Improving a nanobody against a PemK/MazF family toxin

The target is a type II toxin-antitoxin system toxin of the PemK/MazF family, from a Solirubrobacterales bacterium. Its site spans strands, loops and helical segments, mixing hydrophobic side chains with charged ones and exposed backbone.

Target sequence: MIHRGGVYEAELPGAGPHPVVVLTREEAIPVLNSVTIALVTSTRRGHPAEVRLSGEQLDLHDESVINCDDLATVPKRLLGRSRGYLSVGELANLDRALRIALDLG

The starting binder, a nanobody of 125 residues: QVQLQESGGGLVQPGGSLRLSCAASGLTFGDYDTGWFRQAPGKEREFVAMIRWIGGSTDYADSVKGRFTISRDNGKNTVYLQMDSLKPEDTAVYYCAAFVQLLRRPISSNPFISWGQGTQVTVSS

Backbone model:
């Protein structure tokens, strides 16, 4: 079951399973063939469109971030193993970072 | 293991036609954006054509519009490039690719691409 704020492995060409965060609004997920995702990377650049993650619970490197400038829309079947969910605080930071990345005020 | 294999290249006269094929193992073309790129000797690899996984819409470089047609056969897991009205400037190694398009990145800096090995197309008398 795919949820907004869930962290999943995605089958990405050239890289294989790679962690991503689902951004698509919750009520649309079951009726769409695709989801919009943000990449999780281990390379922090310190810009305001990054969201720092507590990697221990999500089986991620300690320096992992969501990079809200790196978005893609992919088929739902490219999402594999769930690594868990963002915390309430991380979700709030995600919303703020997306507003910055997309210039939504 | 993902492998993309191009075929159909060769020597052809100006004004002639070729059809390139790209067969995949280890991935399903219908799940990814797919396309063709080319590289002439001493030049950078450049975009030629792509077909999107969602909706099947296509895009072409200006230099090939109206002459080249990309298509995909999901049943055969194969992508094609029909090349008509070939010109000497089309001479290059042609590469098939499967990728996930990142919204804010040009394809040249996109790390999520699987490349084929390339097939030579030579347009000469």

Residues are numbered sequentially along each chain, not by an antibody scheme. All structures and binding outcomes here are computed, and none has been tested by experiment.

The binder meets the target through all three CDR loops, chiefly CDR3. Its CDR2 contributes Trp53, which rests on the target's Ser34, Val74 and Pro75. Each mutant is made from the baseline, meaning the best design so far, and compared with it.

The first mutant, Phe99Gly in CDR3, is set against the baseline, and its predicted binding is far inferior. Phe99 only grazes the target's Pro13, yet with glycine no reliable pose emerges. So light a contact cannot explain this, but removing the side chain may loosen the loop.

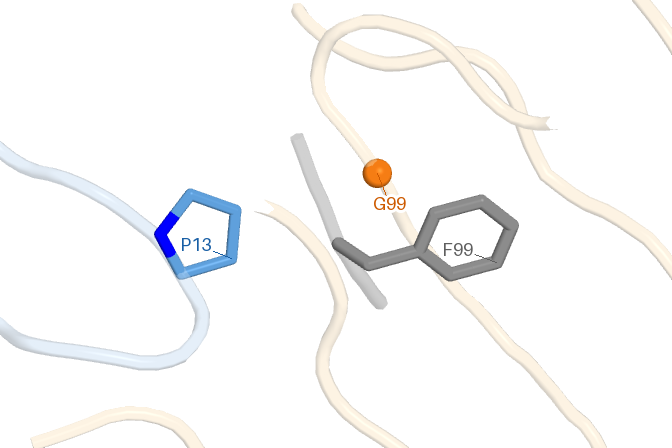
Phe99Gly beside the target's Pro13, with the old side chain gray, the new one orange and target residues blue. These views use one predicted model apiece and draw its polar contacts as dashes; the text follows the consensus of the predictions, so the two can differ.

Asp31Ser, in CDR1, seems to hurt modelled binding badly. Asp31 lies against the target's Arg77 and Leu78 and forms a salt bridge with the arginine. The mutant has no dependable pose, plausibly because neutral serine cannot replace that charge pairing.

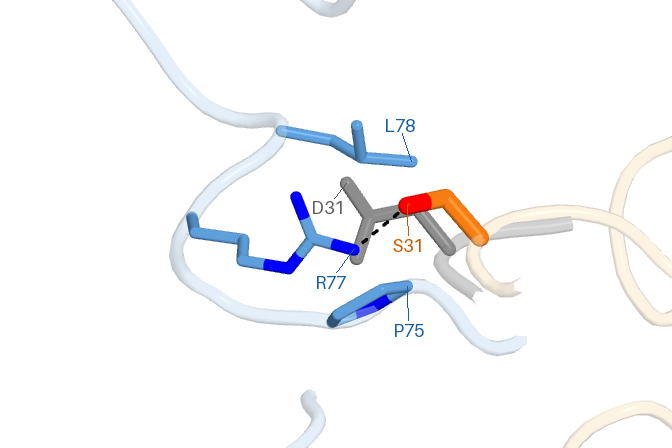
Asp31Ser near the target's Pro75, Arg77 and Leu78.

Relative to the baseline, Arg104Phe in CDR3 is predicted to bind better. Arginine makes a salt bridge with the target's Asp69 and a hydrogen bond to the backbone of its Ala101. Phenylalanine gives up both, but still lies against Asp69 and reaches the target's Leu102. Covering that hydrophobic side chain may be worth more than the polar bonds, for which water competes. This mutant becomes the baseline.

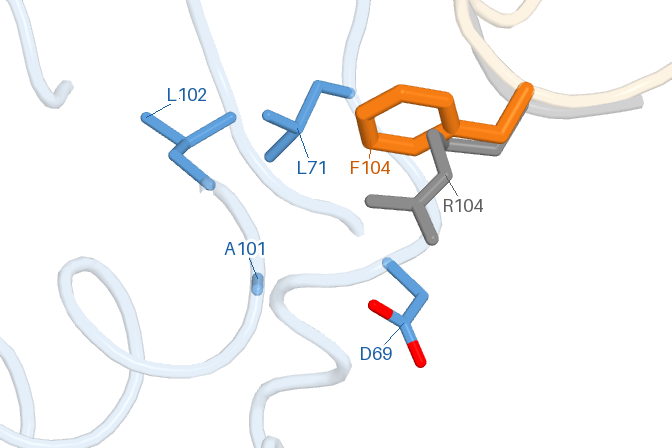
Arg104Phe among the target's Asp69, Leu71, Ala101 and Leu102.

Phe112Leu, also in CDR3, comes out far inferior in predicted binding. The ring sits on the target's Leu12, Ala15 and Leu39, and with leucine the binder finds no convincing placement. In this sequence background, the smaller side chain may support that hydrophobic patch less well.

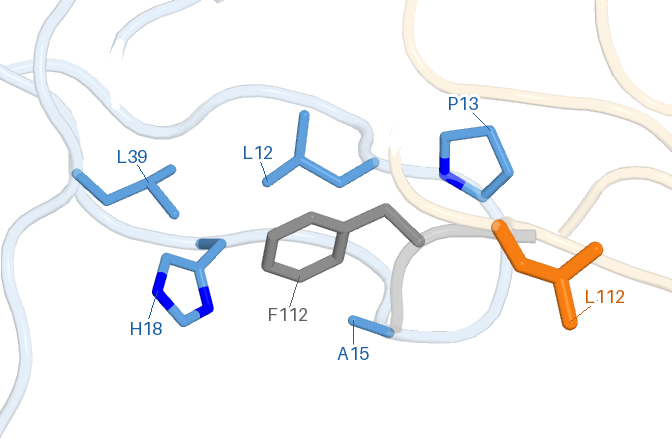
Phe112Leu, laid onto the earlier pose, with the target's Leu12, Ala15 and Leu39.

Together, Tyr32Ile, Phe104Tyr and Ser114Arg appear to hurt computed binding severely. In the baseline, Tyr32 hydrogen-bonds to the backbone of the target's Glu11 and touches its Pro13 and Leu78, while Ser114 bonds to the backbone of its Gly14. Isoleucine has no hydroxyl, arginine is much bulkier than serine, and Tyr104 adds a polar group to a ring that meets leucine. Any of these could explain why the pose becomes uncertain.

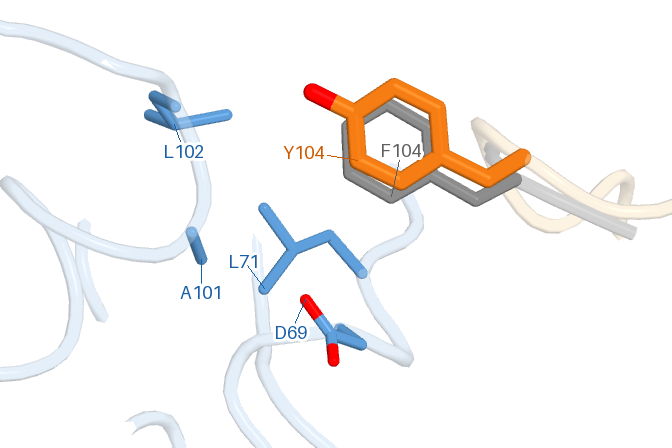
Phe104Tyr with the target's Asp69, Leu71, Ala101 and Leu102.

Pro106Ser, in CDR3, is expected to bind better than the baseline. Neither residue keeps a steady contact with the target, but the binder's Leu102 now touches the target's Asp70. Releasing proline's constraint on the backbone may let the loop settle differently. The edit is carried forward.

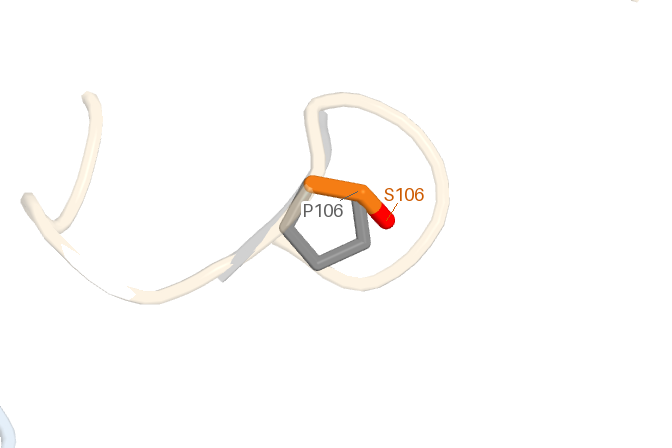
Pro106Ser, with no target residue close enough to draw.

With Asp31Ser, Val100Tyr and Ile113Ser, predicted binding is far inferior. Serine again removes the partner for the target's Arg77. Tyrosine puts a large ring where Val100 fits against the target's Leu12, Pro13 and Val74, and Ile113 bonds to Pro13 through its backbone. No trustworthy pose remains, and since Asp31Ser does that alone, the other edits cannot be judged.

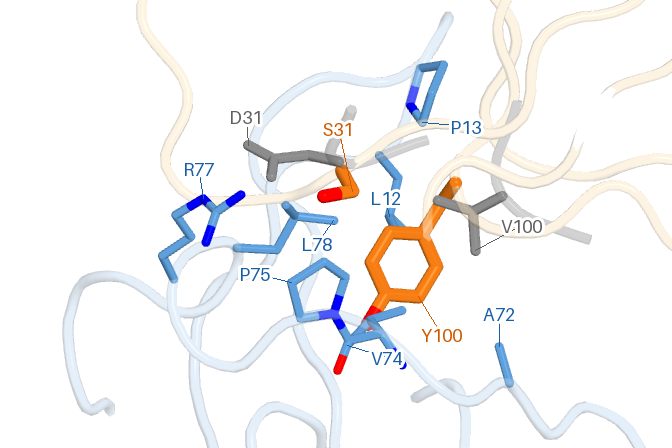
Val100Tyr and Asp31Ser, laid onto the earlier pose, near the target's Pro13, Val74 and Arg77.

Leu102Val, in the binder's CDR3, seems to hurt modelled binding greatly. Valine keeps leucine's contact with the target's Asp70 and also touches its Leu39, while the binder's Phe112 picks up the target's His18. These contacts do not explain the drop, though valine's branching next to the backbone may suit the loop poorly.

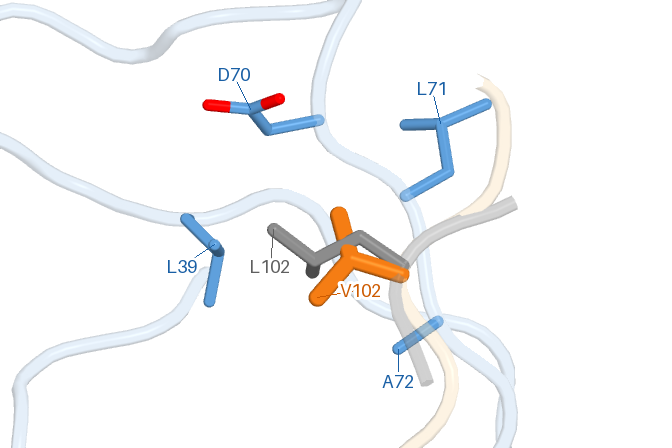
Leu102Val with the target's Leu39, Asp70, Leu71 and Ala72.

Against the baseline, the combination of Phe29Leu, Phe99Tyr and Phe112Leu is predicted to bind better. Position 29 in CDR1 has no lasting target contact before or after, and Tyr99 brushes the target's Pro13 as phenylalanine does. Leu112 keeps the target's Leu12 and Leu39 but loses Ala15, and the binder's Val100 leaves Leu12. The contacts do not account for the gain, and no single edit can take the credit. Phe112Leu fares badly on its own before Pro106Ser is added, so its effect evidently depends on the surrounding sequence. All three edits enter the baseline.

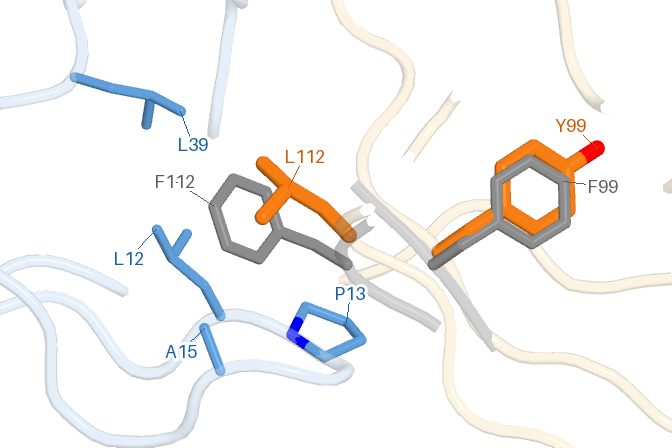
Phe112Leu and Phe99Tyr near the target's Leu12, Pro13, Ala15 and Leu39.

Gln101Leu, in CDR3, proves inferior in computed binding. Both side chains merely skim the target's Leu71 and Ala72, so the contacts offer no explanation. Leucine may add hydrophobic surface with little to bury it against.

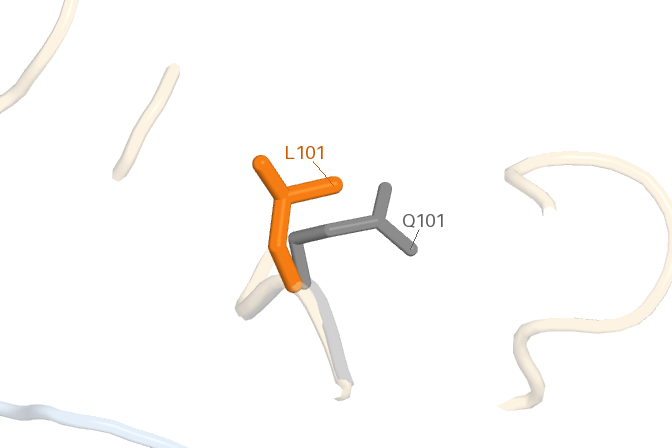
Gln101Leu, with no target residue near enough to show.

The binder's Leu102Tyr appears to hurt predicted binding sharply. Leucine now lies on the target's Leu39 and Asp70, whereas tyrosine meets Leu39 and Ala72. The target's Pro13 also loses its contact with the binder's Val100 and its backbone hydrogen bond with Ile113, suggesting that the larger ring displaces the loop.

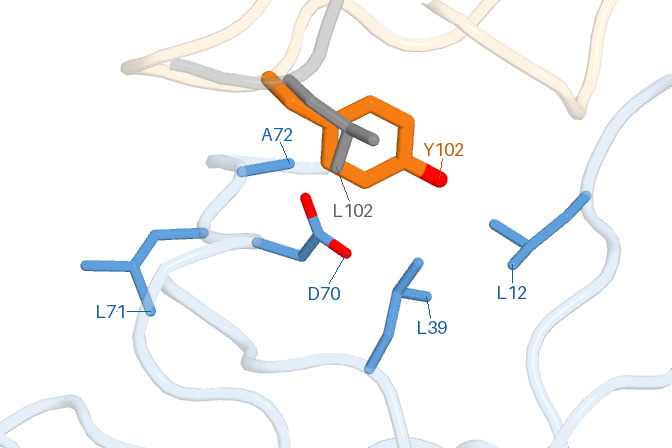
Leu102Tyr with the target's Leu12, Leu39, Asp70 and Ala72.

Relative to the baseline, the mutant with Leu102Phe, Leu112Phe and Ile113Ala is expected to bind far worse. Phe102 extends its reach to the target's Leu71 and Ala72, Phe112 adds the target's Ala15 and His18, and Ala113 preserves the backbone bond. The binder's Val100 regains the target's Leu12, but Phe104 loses the target's Leu102. Both new rings touch Leu39 and may crowd each other, though the cause is not isolated. Broader contact need not mean a better fit.

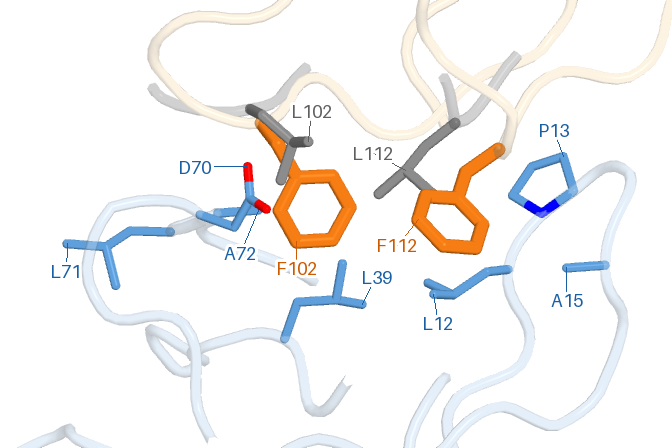
Leu102Phe and Leu112Phe around the target's Leu12, Leu39 and Asp70.

Tyr32Phe, Ala98Arg and Pro111Ser together give far inferior modelled binding. Phenylalanine lacks the hydroxyl for bonding to the backbone of the target's Glu11. Ala98 and Pro111, in CDR3, sit at the fringe of the target's Pro13, where a long charged side chain or a freer backbone could disturb the loop. With no credible pose, these possibilities cannot be separated.

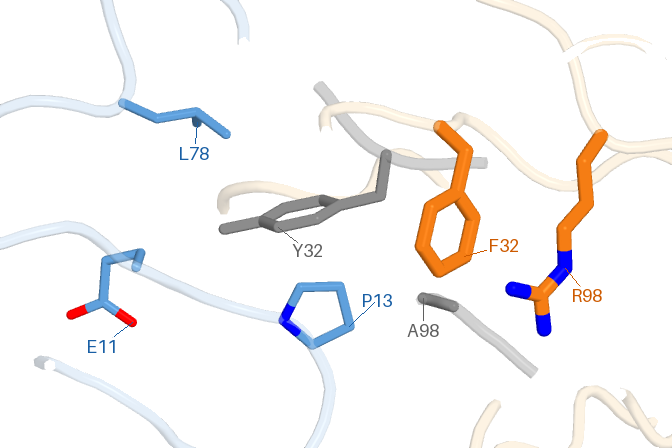
Tyr32Phe and Ala98Arg near the target's Glu11, Pro13 and Leu78.

The binder's Leu102Ile seems to hurt predicted binding. Isoleucine keeps the target's Asp70 but loses its Leu39, and the binder's Phe104 slips off the target's Asp69. Leucine and isoleucine are the same size, so shape probably matters here.

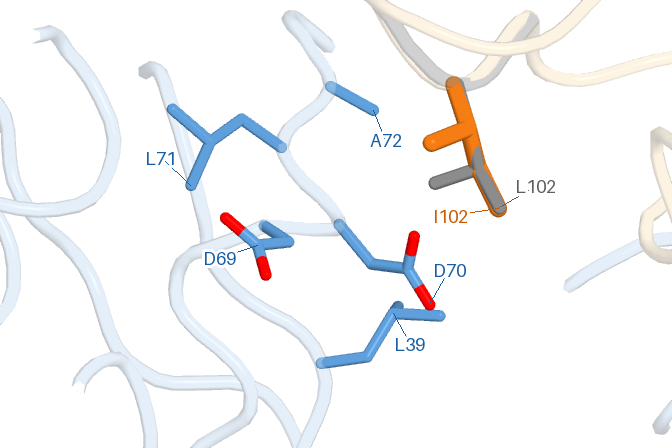
Leu102Ile with the target's Leu39, Asp69 and Asp70.

Ser114Asn, in CDR3, is predicted to bind about as well as the baseline. Asparagine retains the hydrogen bond to the backbone of the target's Gly14 and adds a contact with its Pro13. Either small polar residue appears to serve, and serine stays.

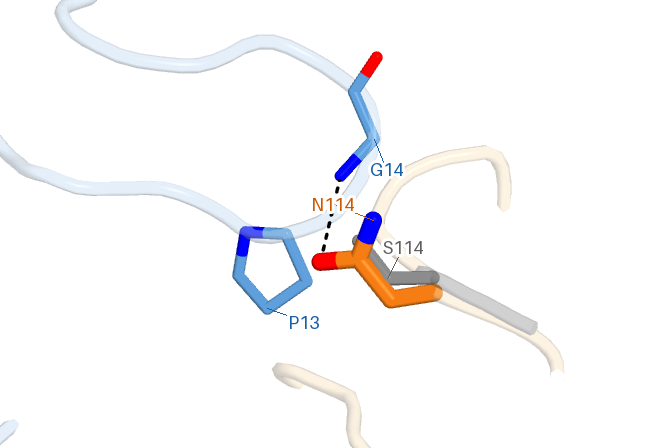
Ser114Asn beside the target's Pro13 and Gly14.

The binder's Leu102Val, made this time on the current baseline, is again far inferior in computed binding. Valine touches the target's Asp70 but not Leu39, while the binder's Asp31 and Phe104 lose the target's Pro75 and Asp69, respectively. Valine fares poorly with or without the Leu39 contact, which points to its effect on the loop as a whole.

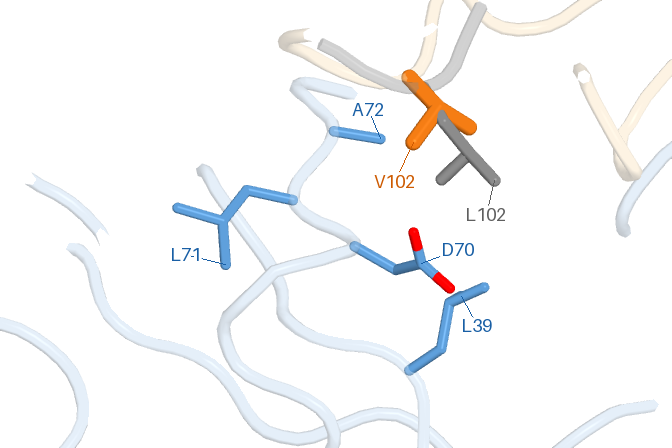
Leu102Val near the target's Leu39, Asp70, Leu71 and Ala72.

Phe104Met, Arg105Tyr and Ser114Asp jointly seem to hurt modelled binding heavily. Methionine replaces the ring that covers the target's Leu102, tyrosine cannot form Arg105's salt bridge with the target's Asp70, and aspartate brings a charge beside the target's Gly14. The pose is no longer well defined, and any of the three may be responsible.

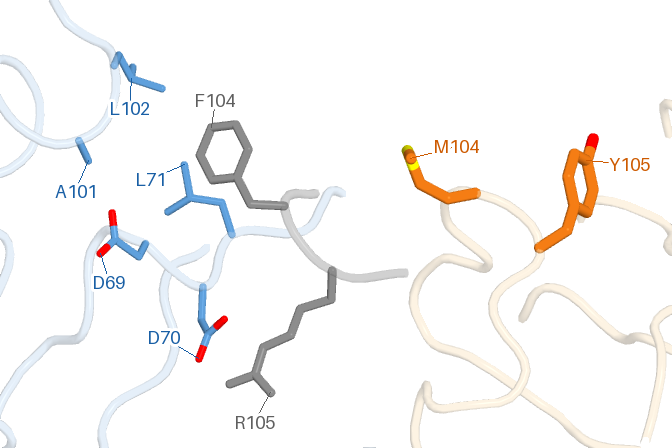
Phe104Met and Arg105Tyr, laid onto the earlier pose, with the target's Asp69, Asp70 and Leu102.

Compared with the baseline, Tyr99Gln, Gln101His and Arg105Lys together are expected to bind worse. Positions 99 and 101 stay at the margin of the interface. Lysine keeps the positive charge but hardly reaches the target's Asp70, so the salt bridge is gone. The binder's Val100 also loses the target's Val74, while Ser114 gains its Pro13. The missing bridge is a plausible cause, though it is not tested alone.

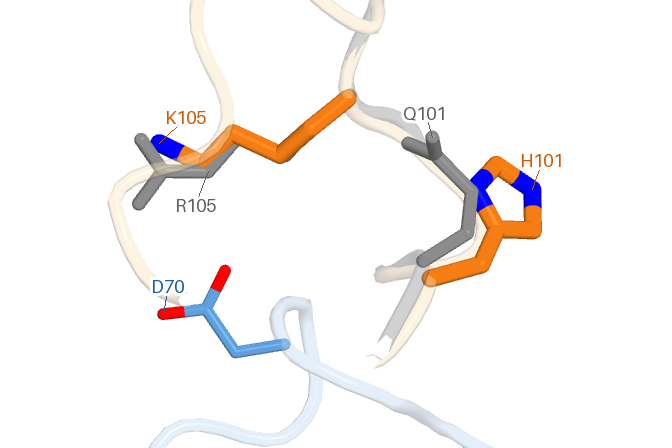
Gln101His and Arg105Lys with the target's Asp70.

The best design carries Phe29Leu, Phe99Tyr, Arg104Phe, Pro106Ser and Phe112Leu. It has a confidently modelled interface and is predicted to bind far better than the start.

Final sequence: QVQLQESGGGLVQPGGSLRLSCAASGLTLGDYDTGWFRQAPGKEREFVAMIRWIGGSTDYADSVKGRFTISRDNGKNTVYLQMDSLKPEDTAVYYCAAYVQLLFRSISSNPLISWGQGTQVTVSS

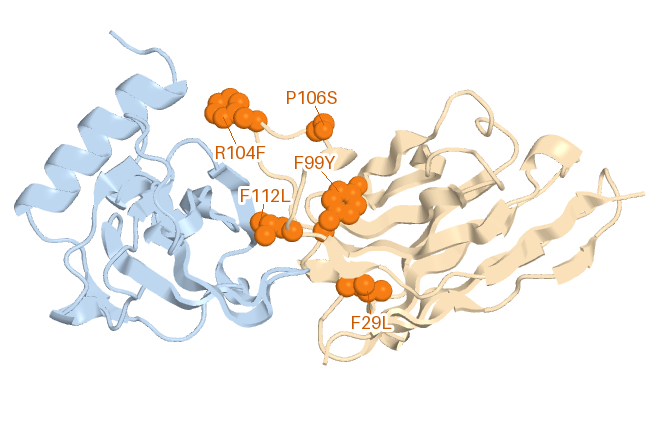
The final complex, with the target pale blue, the binder pale orange and side chains that differ from the start as orange spheres.

Against this target, the predictions favor a hydrophobic interface flanked by charge pairs, with the binder's Asp31 facing the target's Arg77 and, less certainly, Arg105 facing its Asp70. Binder position 102 prefers leucine to every alternative tried, and position 104 does better with phenylalanine than with arginine. Position 112 covers the target's Leu12 and Leu39, with the choice of leucine or phenylalanine depending on context. Position 114 accepts serine or asparagine for bonding to the target's Gly14.

The favored design also retains Tyr32, Trp53, Val100 and the backbone bonds from Leu103 and Ile113 to the target's Leu71 and Pro13, although none is tested in isolation. Off the main contact surface, the predictions favor serine over proline at binder position 106 and an aromatic ring at 99. They argue against glycine at 99, leucine at 101, serine at 31, and aromatic or beta-branched side chains at 102.